User: My target is an Asp/Glu racemase from Alphaproteobacteria: MRRFGLLIPSSNVVLEPLIKQAWVGSTIHVSRLGVLDVKLNAASRAQFEQETQLTAAKLLCDAKVEAVVWGGTSASWLGLDHDIHFVDLMQQKTGVPTGSCVLEINRQLRALGAKRLGIVTPYTLDVAAQINRNYEAMGFQIATSVNDGGDLSNDFAGIPQDTIARMIRTAAAAGPDAIIIMCTNVAGAALAQSMSNEVGCPIIDSAAATLAAFEQFLSR

The starting design is a 63-residue minibinder: SSIPRKLSREEVLRNPRLKKLADEYDAIFALQKRDNGSYIVHVTIRKDKGEVFQARYYFPTFN

In silico complex, binder last:
Amino acid sequence: MRRFGLLIPSSNVVLEPLIKQAWVGSTIHVSRLGVLDVKLNAASRAQFEQETQLTAAKLLCDAKVEAVVWGGTSASWLGLDHDIHFVDLMQQKTGVPTGSCVLEINRQLRALGAKRLGIVTPYTLDVAAQINRNYEAMGFQIATSVNDGGDLSNDFAGIPQDTIARMIRTAAAAGPDAIIIMCTNVAGAALAQSMSNEVGCPIIDSAAATLAAFEQFLSR
Amino acid sequence: SSIPRKLSREEVLRNPRLKKLADEYDAIFALQKRDNGSYIVHVTIRKDKGEVFQARYYFPTFN
Repeated sequence: MRRFGLLIPSSNVVLEPLIKQAWVGSTIHVSRLGVLDVKLNAASRAQFEQETQLTAAKLLCDAKVEAVVWGGTSASWLGLDHDIHFVDLMQQKTGVPTGSCVLEINRQLRALGAKRLGIVTPYTLDVAAQINRNYEAMGFQIATSVNDGGDLSNDFAGIPQDTIARMIRTAAAAGPDAIIIMCTNVAGAALAQSMSNEVGCPIIDSAAATLAAFEQFLSR
Repeated sequence: SSIPRKLSREEVLRNPRLKKLADEYDAIFALQKRDNGSYIVHVTIRKDKGEVFQARYYFPTFN
């Protein structure tokens, strides 16, 4: 049985049930990084300090996993370089091939030829705005940004399905090329699949994209 | 960029994209001019039981 490693925020309760429901043919082992809130202040950003991220990921390497994926969306507000640096650090320190949720989301956006984005987040306005600026800096246009206004990570999984659906429809009103549900602790995977025809564009759910990132390593 | 300014009902209804949102939601709209000359419309949408979520719509030009 092939073994893969997934690093998740400690408050995440969405990814593990999704793996159980939707993943077959290999085992995904999970390690957790202490994450309880999403804010732009120094204390909140320190949750994603890369030495701490590396230490948690090295626990997965003890299981001799073939690859590791970071199952958080933090690079969307910290900057894409944060995930690139983590991938490089893992290669340097462990030799284990590594990916991330955000790197996979961006790969899918490029494969779609998407230019105008709708971004849905559970976060406060300042975090959502930072995500928007980072995607603009990458050359995308932001058609719309929709946020729920939370800053406690364990509250995100509790956002009702009908609220998530309303946020998707709100983003869709601007006619984007793609909609991103930019949080792995929002239970958006089923809605992303079922609503794409209704809204007229692809919907990329972060938790589903995290699983898709492992598919890039299956051909190795 | 400017401080966001609340849009009147009349201003909202003149913009077809904003009118559609106002017809579907109980919403407050505020206009902000960005430093690059484009615009953001900030939308505060009431959810059931008084909960609120926020949207921003980006416009290269406004009206």

How does it sit on the target?

Reply: The predictions cannot place it with confidence. All structures and changes in binding here are computed, not measured. Below, residues numbered above 100 are the target's and the rest are the binder's. Each step is compared with the reference, the best design so far.

User: State whether aspartate in place of Lys47, with tyrosine in place of Gln54, is favourable or unfavourable for binding. Neither original strand residue has reliable contacts.

Reply: Favourable, as predicted, and this becomes the reference. Asp47 forms a salt bridge with the target's Arg166. Tyr54 lies against Leu125, Asn147 and Asp148, pairing backbones with Asn147. Opposite charges and a broad ring could both help, but their shares cannot be separated.

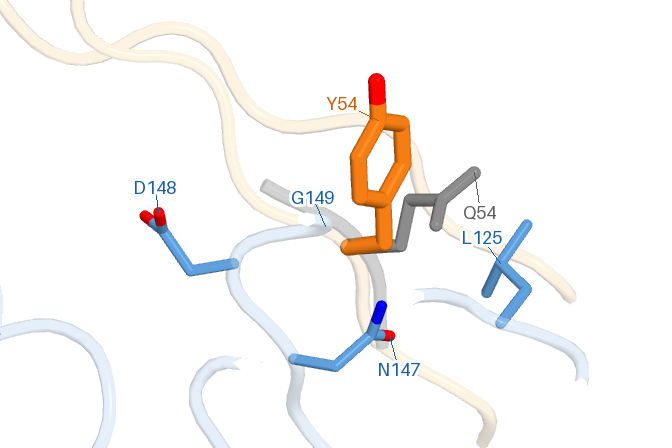
Tyrosine (orange) in place of Gln54 (gray), with target Leu125, Asn147, Asp148 and Gly149 (blue). Dashes in these pictures mark polar contacts in a single prediction; the text goes by what most predictions agree on, which may be fewer bonds.

User: Val52, on the third strand, only grazes Asp148. I'm worried arginine in its place might wreck binding. Should I be?

Reply: No, it seems to leave predicted binding alone, and the reference stands. Arginine also just brushes Asp148, forming no salt bridge, while Tyr54 stops resting against Asn147.

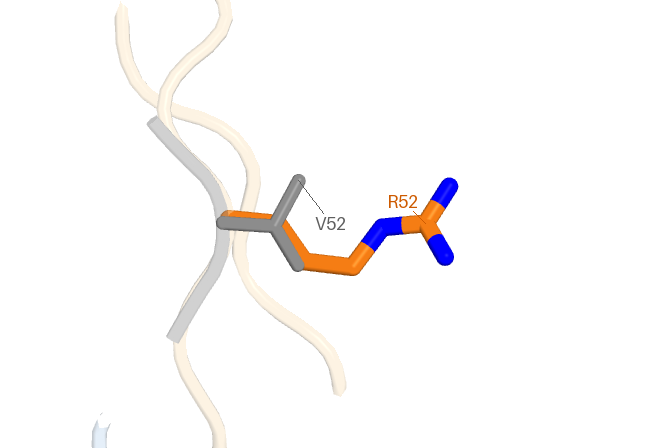
Arginine in place of Val52, with no target residue near enough to draw.

User: Tyr57 lies against Thr144, Thr170 and Ala174, hydrogen bonding to Thr170's backbone. Is methionine in its place deleterious to binding?

Reply: No, it is predicted to be neutral, so tyrosine stays. Methionine keeps only Ala174. Elsewhere, Leu21 reaches Ala173 and Arg56 loses its bond to Thr144. The tyrosine's hydrogen bond appears dispensable.

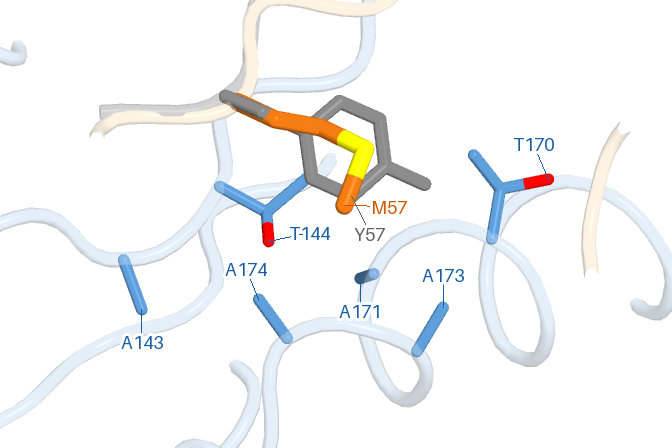
Methionine in place of Tyr57, near target Thr144, Thr170 and Ala174.

User: Ala55 lightly touches Ser145, Val146 and Thr170. Sort serine in its place into stronger binder, weaker binder or no change.

Reply: A far weaker binder, by prediction, so it is dropped. The design no longer settles into a reliable position. Perhaps a hydroxyl is costly to bury there, though no contacts are available to confirm that.

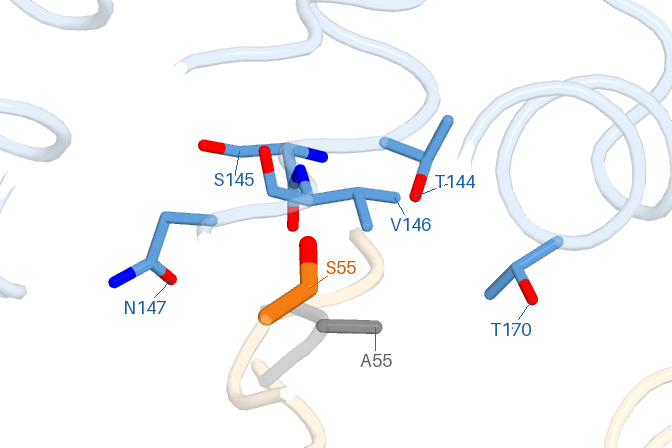
Serine in place of Ala55, overlaid on the earlier design's pose, near target Ser145, Val146 and Thr170.

User: Arg56 leans on Leu125 and makes backbone hydrogen bonds with Thr144 and Ser145. Is aspartate in its place favourable or unfavourable?

Reply: Strongly favourable in the predictions, giving a new reference. Both bonds persist, while the Leu125 contact goes, as does Tyr54's packing against Asn147. The contacts don't explain the gain; arginine's bulk or charge may suit this spot poorly.

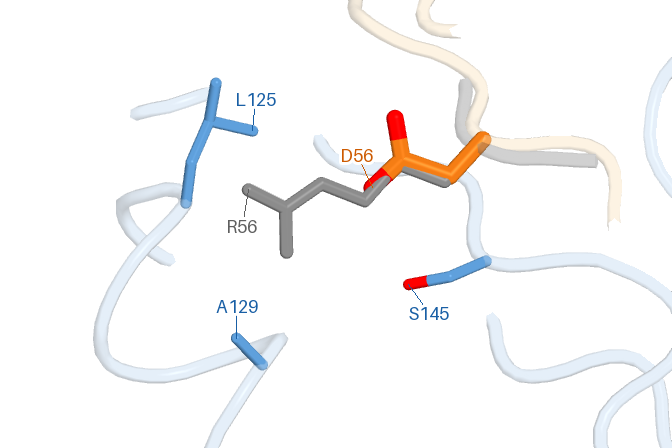
Aspartate in place of Arg56, near target Leu125, Ala129 and Ser145.

User: Tyr54 now covers Leu125, Asp148 and Gly149. Should I worry about histidine in its place?

Reply: Yes, binding is predicted to worsen greatly, so tyrosine remains. Histidine holds Leu125 and the backbone bond with Asn147 but loses the loop residues Asp148 and Gly149, and Phe53 comes off Arg166. The smaller ring probably cannot span this patch.

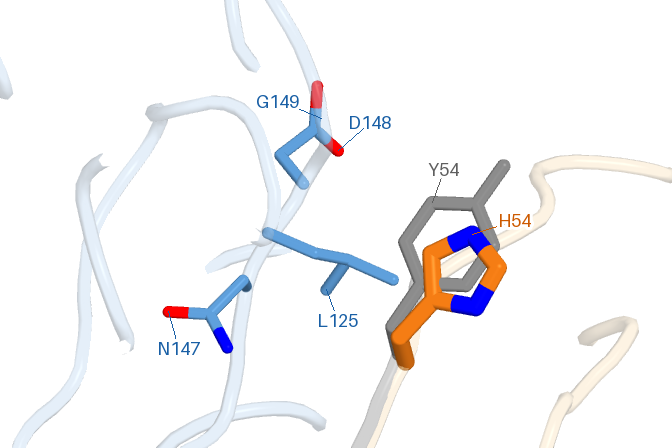
Histidine in place of Tyr54, near target Leu125, Asp148 and Gly149.

User: Tyr58 hydrogen bonds to Asn132 and rests on Ile142 and Ala143. Is isoleucine in its place deleterious, together with asparagine in place of Tyr54 on the Leu125 patch?

Reply: Yes, severely so in the predictions, and neither is kept. Asn54 retains only its backbone bond. Ile58 keeps Ile142 and backbone pairing with Ala143, but loses Asn132. Both shed ring surface, and either could be responsible.

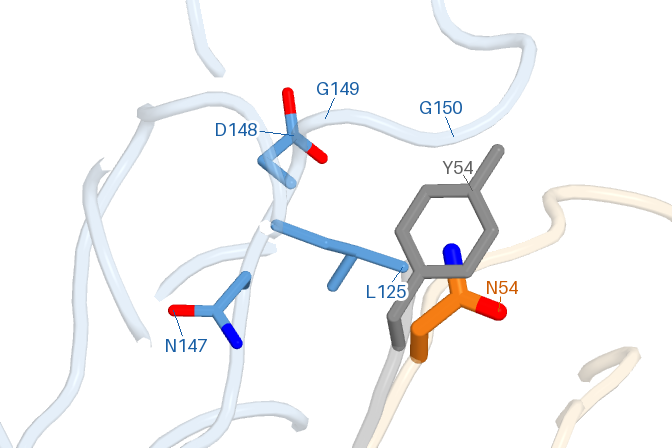
Asparagine in place of Tyr54, near target Leu125, Asn147 and Asp148.

User: Arg17, on the second helix, touches Ala173 and Ala174 and hydrogen bonds to Ala173's backbone. With isoleucine in its place: stronger, weaker or no change?

Reply: Stronger, as modelled, and it becomes the reference. Ile17 touches only Ala173. Fewer contacts don't explain a gain, but a compact nonpolar side chain may suit this alanine surface better than a flexible, charged one.

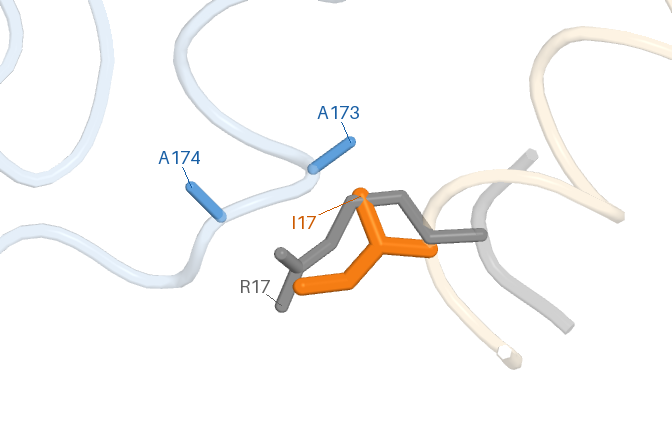
Isoleucine in place of Arg17, beside target Ala173 and Ala174.

User: Phe53 nestles against Val146, Arg166, Met167 and Thr170, while Tyr54 spans Leu125 and the loop. State whether leucine in place of Phe53, with glutamate in place of Tyr54, is favourable.

Reply: Unfavourable for predicted binding; the reference holds. Leu53 loses Val146 and Thr170, and Glu54 loses Asp148 and Gly149, although Ile17 gains Ala174. Reduced packing is a likely cause, and Asp148 may also repel glutamate.

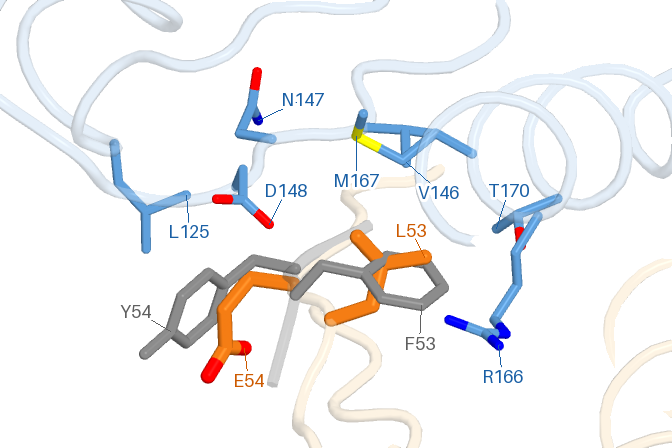
Leucine in place of Phe53 and glutamate in place of Tyr54, near target Leu125, Val146, Asp148 and Arg166.

User: Ala55 now sits on Val146, and Tyr58 contacts Asn132, Ile142 and Ala143. Might asparagine in place of Ala55, with tryptophan in place of Tyr58, wreck binding?

Reply: Yes, a large loss is predicted, so both are discarded. Asn55 adds a hydrogen bond to Thr170, and Trp58 spreads onto Thr144 and Ser145 but loses Asn132. Leu21 and Tyr25 reach Thr170, while Phe53 trades Val146, Met167 and Thr170 for Thr163. The extra bulk may unseat Phe53.

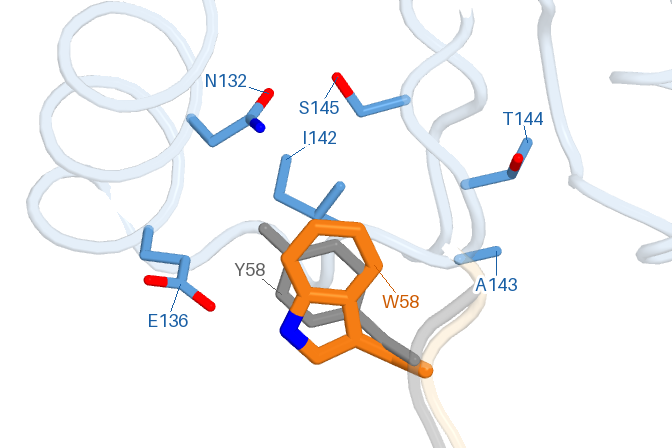
Tryptophan in place of Tyr58, near target Asn132, Ile142 and Ala143.

User: Glu51 skims Thr163, and Tyr57 touches Thr144 and Ala174 while bonding to Thr170. Is lysine in place of Glu51, with phenylalanine in place of Tyr57, deleterious?

Reply: No, the pair is computed to be advantageous and joins the reference. Lys51 forms a salt bridge with Asp148 and lies along Thr163. Phe57 keeps Thr144 and Ala174 and rests on Thr170 without the hydrogen bond. Better charge matching, a less polar ring or both may account for it.

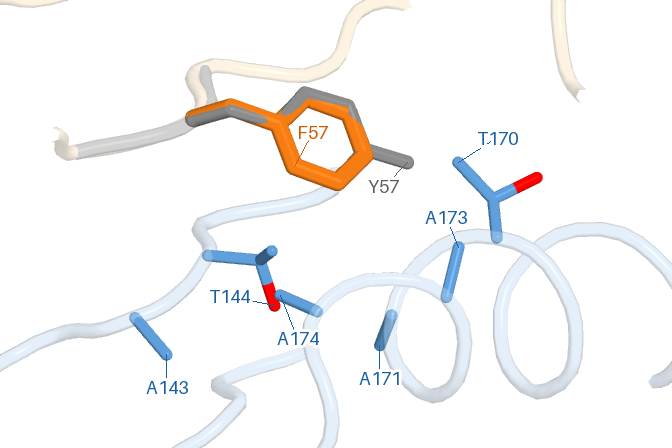
Phenylalanine in place of Tyr57, near target Thr144, Thr170 and Ala174.

User: Tyr25, in a loop, hardly reaches Arg166 and Thr170; Tyr58 still holds Asn132, Ile142 and Ala143. Sort phenylalanine in place of Tyr25, with leucine in place of Tyr58: stronger, weaker or unchanged?

Reply: Weaker, by prediction, so neither carries forward. Phe25 meets Arg166, and Leu21 and Ile45 reach Thr170. However, Leu58 swaps Ile142 for Gln141 and loses Asn132, while Tyr54 slips off Asp148. The missing hydrogen bond is a plausible cause, though it is not isolated.

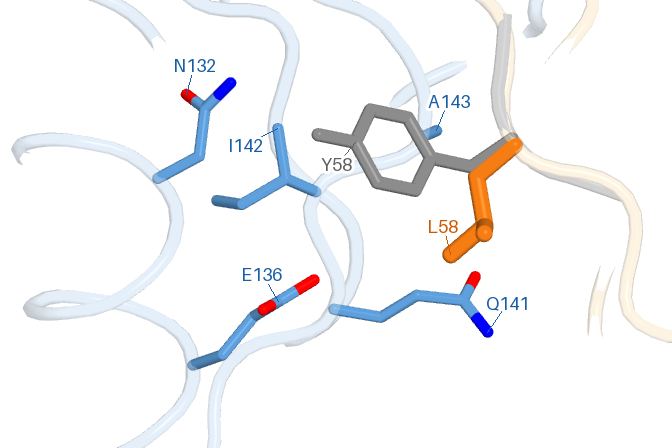
Leucine in place of Tyr58, near target Asn132, Gln141 and Ala143.

User: Arg14, on the first helix, has no lasting target contact, and Asp56 pairs backbones with Ser145. Is lysine in place of Arg14, with serine in place of Asp56, favourable or unfavourable?

Reply: Neither; the prediction looks neutral and the reference is unchanged. Lys14 finds no steady partner, and Ser56 keeps the pairing. This suggests the earlier gain at 56 owes more to removing arginine than to adding an acid.

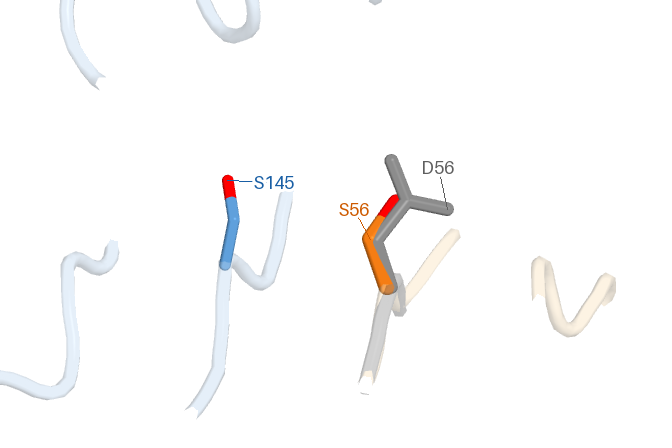
Serine in place of Asp56, beside target Ser145.

User: Should I worry about asparagine in place of Tyr54 on its own, given the ring's contacts with Leu125, Asp148 and Gly149?

Reply: Yes, binding is expected to worsen, so tyrosine stays. Asn54 keeps Leu125 and the Asn147 backbone bond but loses the loop, again suggesting that the ring's reach matters.

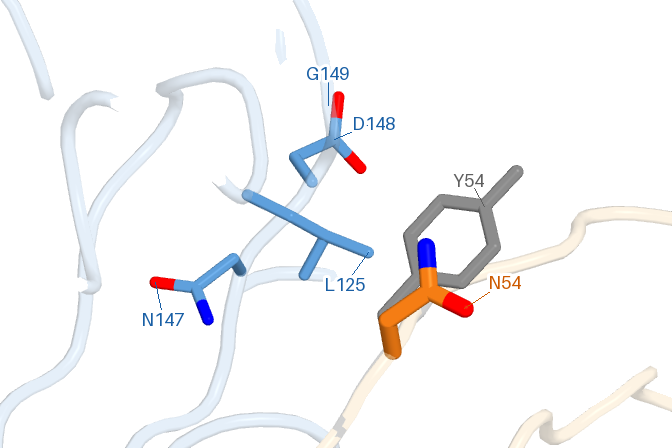
Asparagine in place of Tyr54, near target Leu125, Asp148 and Gly149.

User: Asp47 has its salt bridge with Arg166, and Asp56 its backbone bond with Ser145. Is asparagine in place of each deleterious?

Reply: Yes, predicted binding falls sharply, and both aspartates remain. Asn47 only grazes Thr163 and Arg166, and Lys51 leaves Thr163. Asn56 keeps Ser145 and adds a backbone bond to Thr144. Since 56 appears to tolerate uncharged serine, the broken salt bridge is the likelier cause.

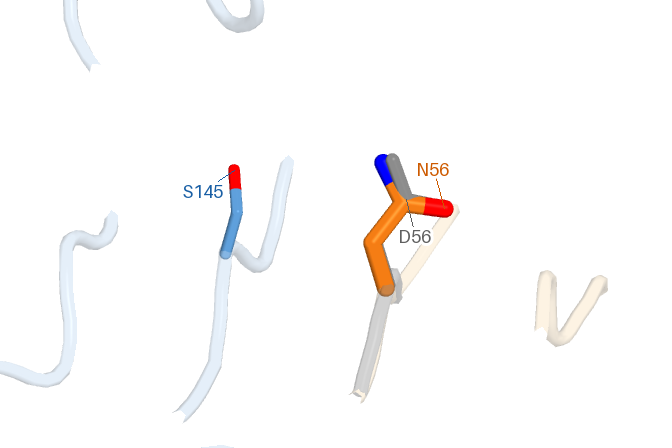
Asparagine in place of Asp56, beside target Ser145.

User: Which design is best overall?

Reply: The one carrying Ile17, Asp47, Lys51, Tyr54, Asp56 and Phe57, which has a confidently modelled interface and is predicted to bind far better than the start: SSIPRKLSREEVLRNPILKKLADEYDAIFALQKRDNGSYIVHVTIRDDKGKVFYADFYFPTFN

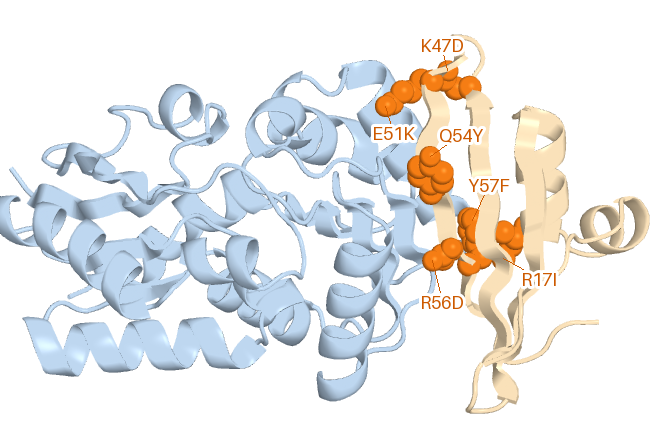
The final complex, with the target pale blue, the binder pale orange and side chains that differ from the start as orange spheres.

User: What does this target want from a binder?

Reply: The predictions favour a strand whose positions 54, 56 and 58 pair backbones with the target's Asn147, Ser145 and Ala143. Aromatic side chains line it: Phe53 against Val146 and Met167, Tyr54 across Leu125 and the Asp148 loop, and Tyr58 reaching Asn132. Phenylalanine suits the more tolerant position 57, as isoleucine suits 17.

Around that core they favour complementary charges, especially Asp47 facing Arg166. Asp48 also pairs with Arg166, Lys51 with Asp148, Lys49 with Asp162 and Arg34 with Glu136.

They disfavour polar replacements for Ala55, arginine at 56 and smaller side chains at 54. Replacing Phe53 or Tyr58, or neutralising Asp47, also looks costly, though that evidence comes only from paired mutations.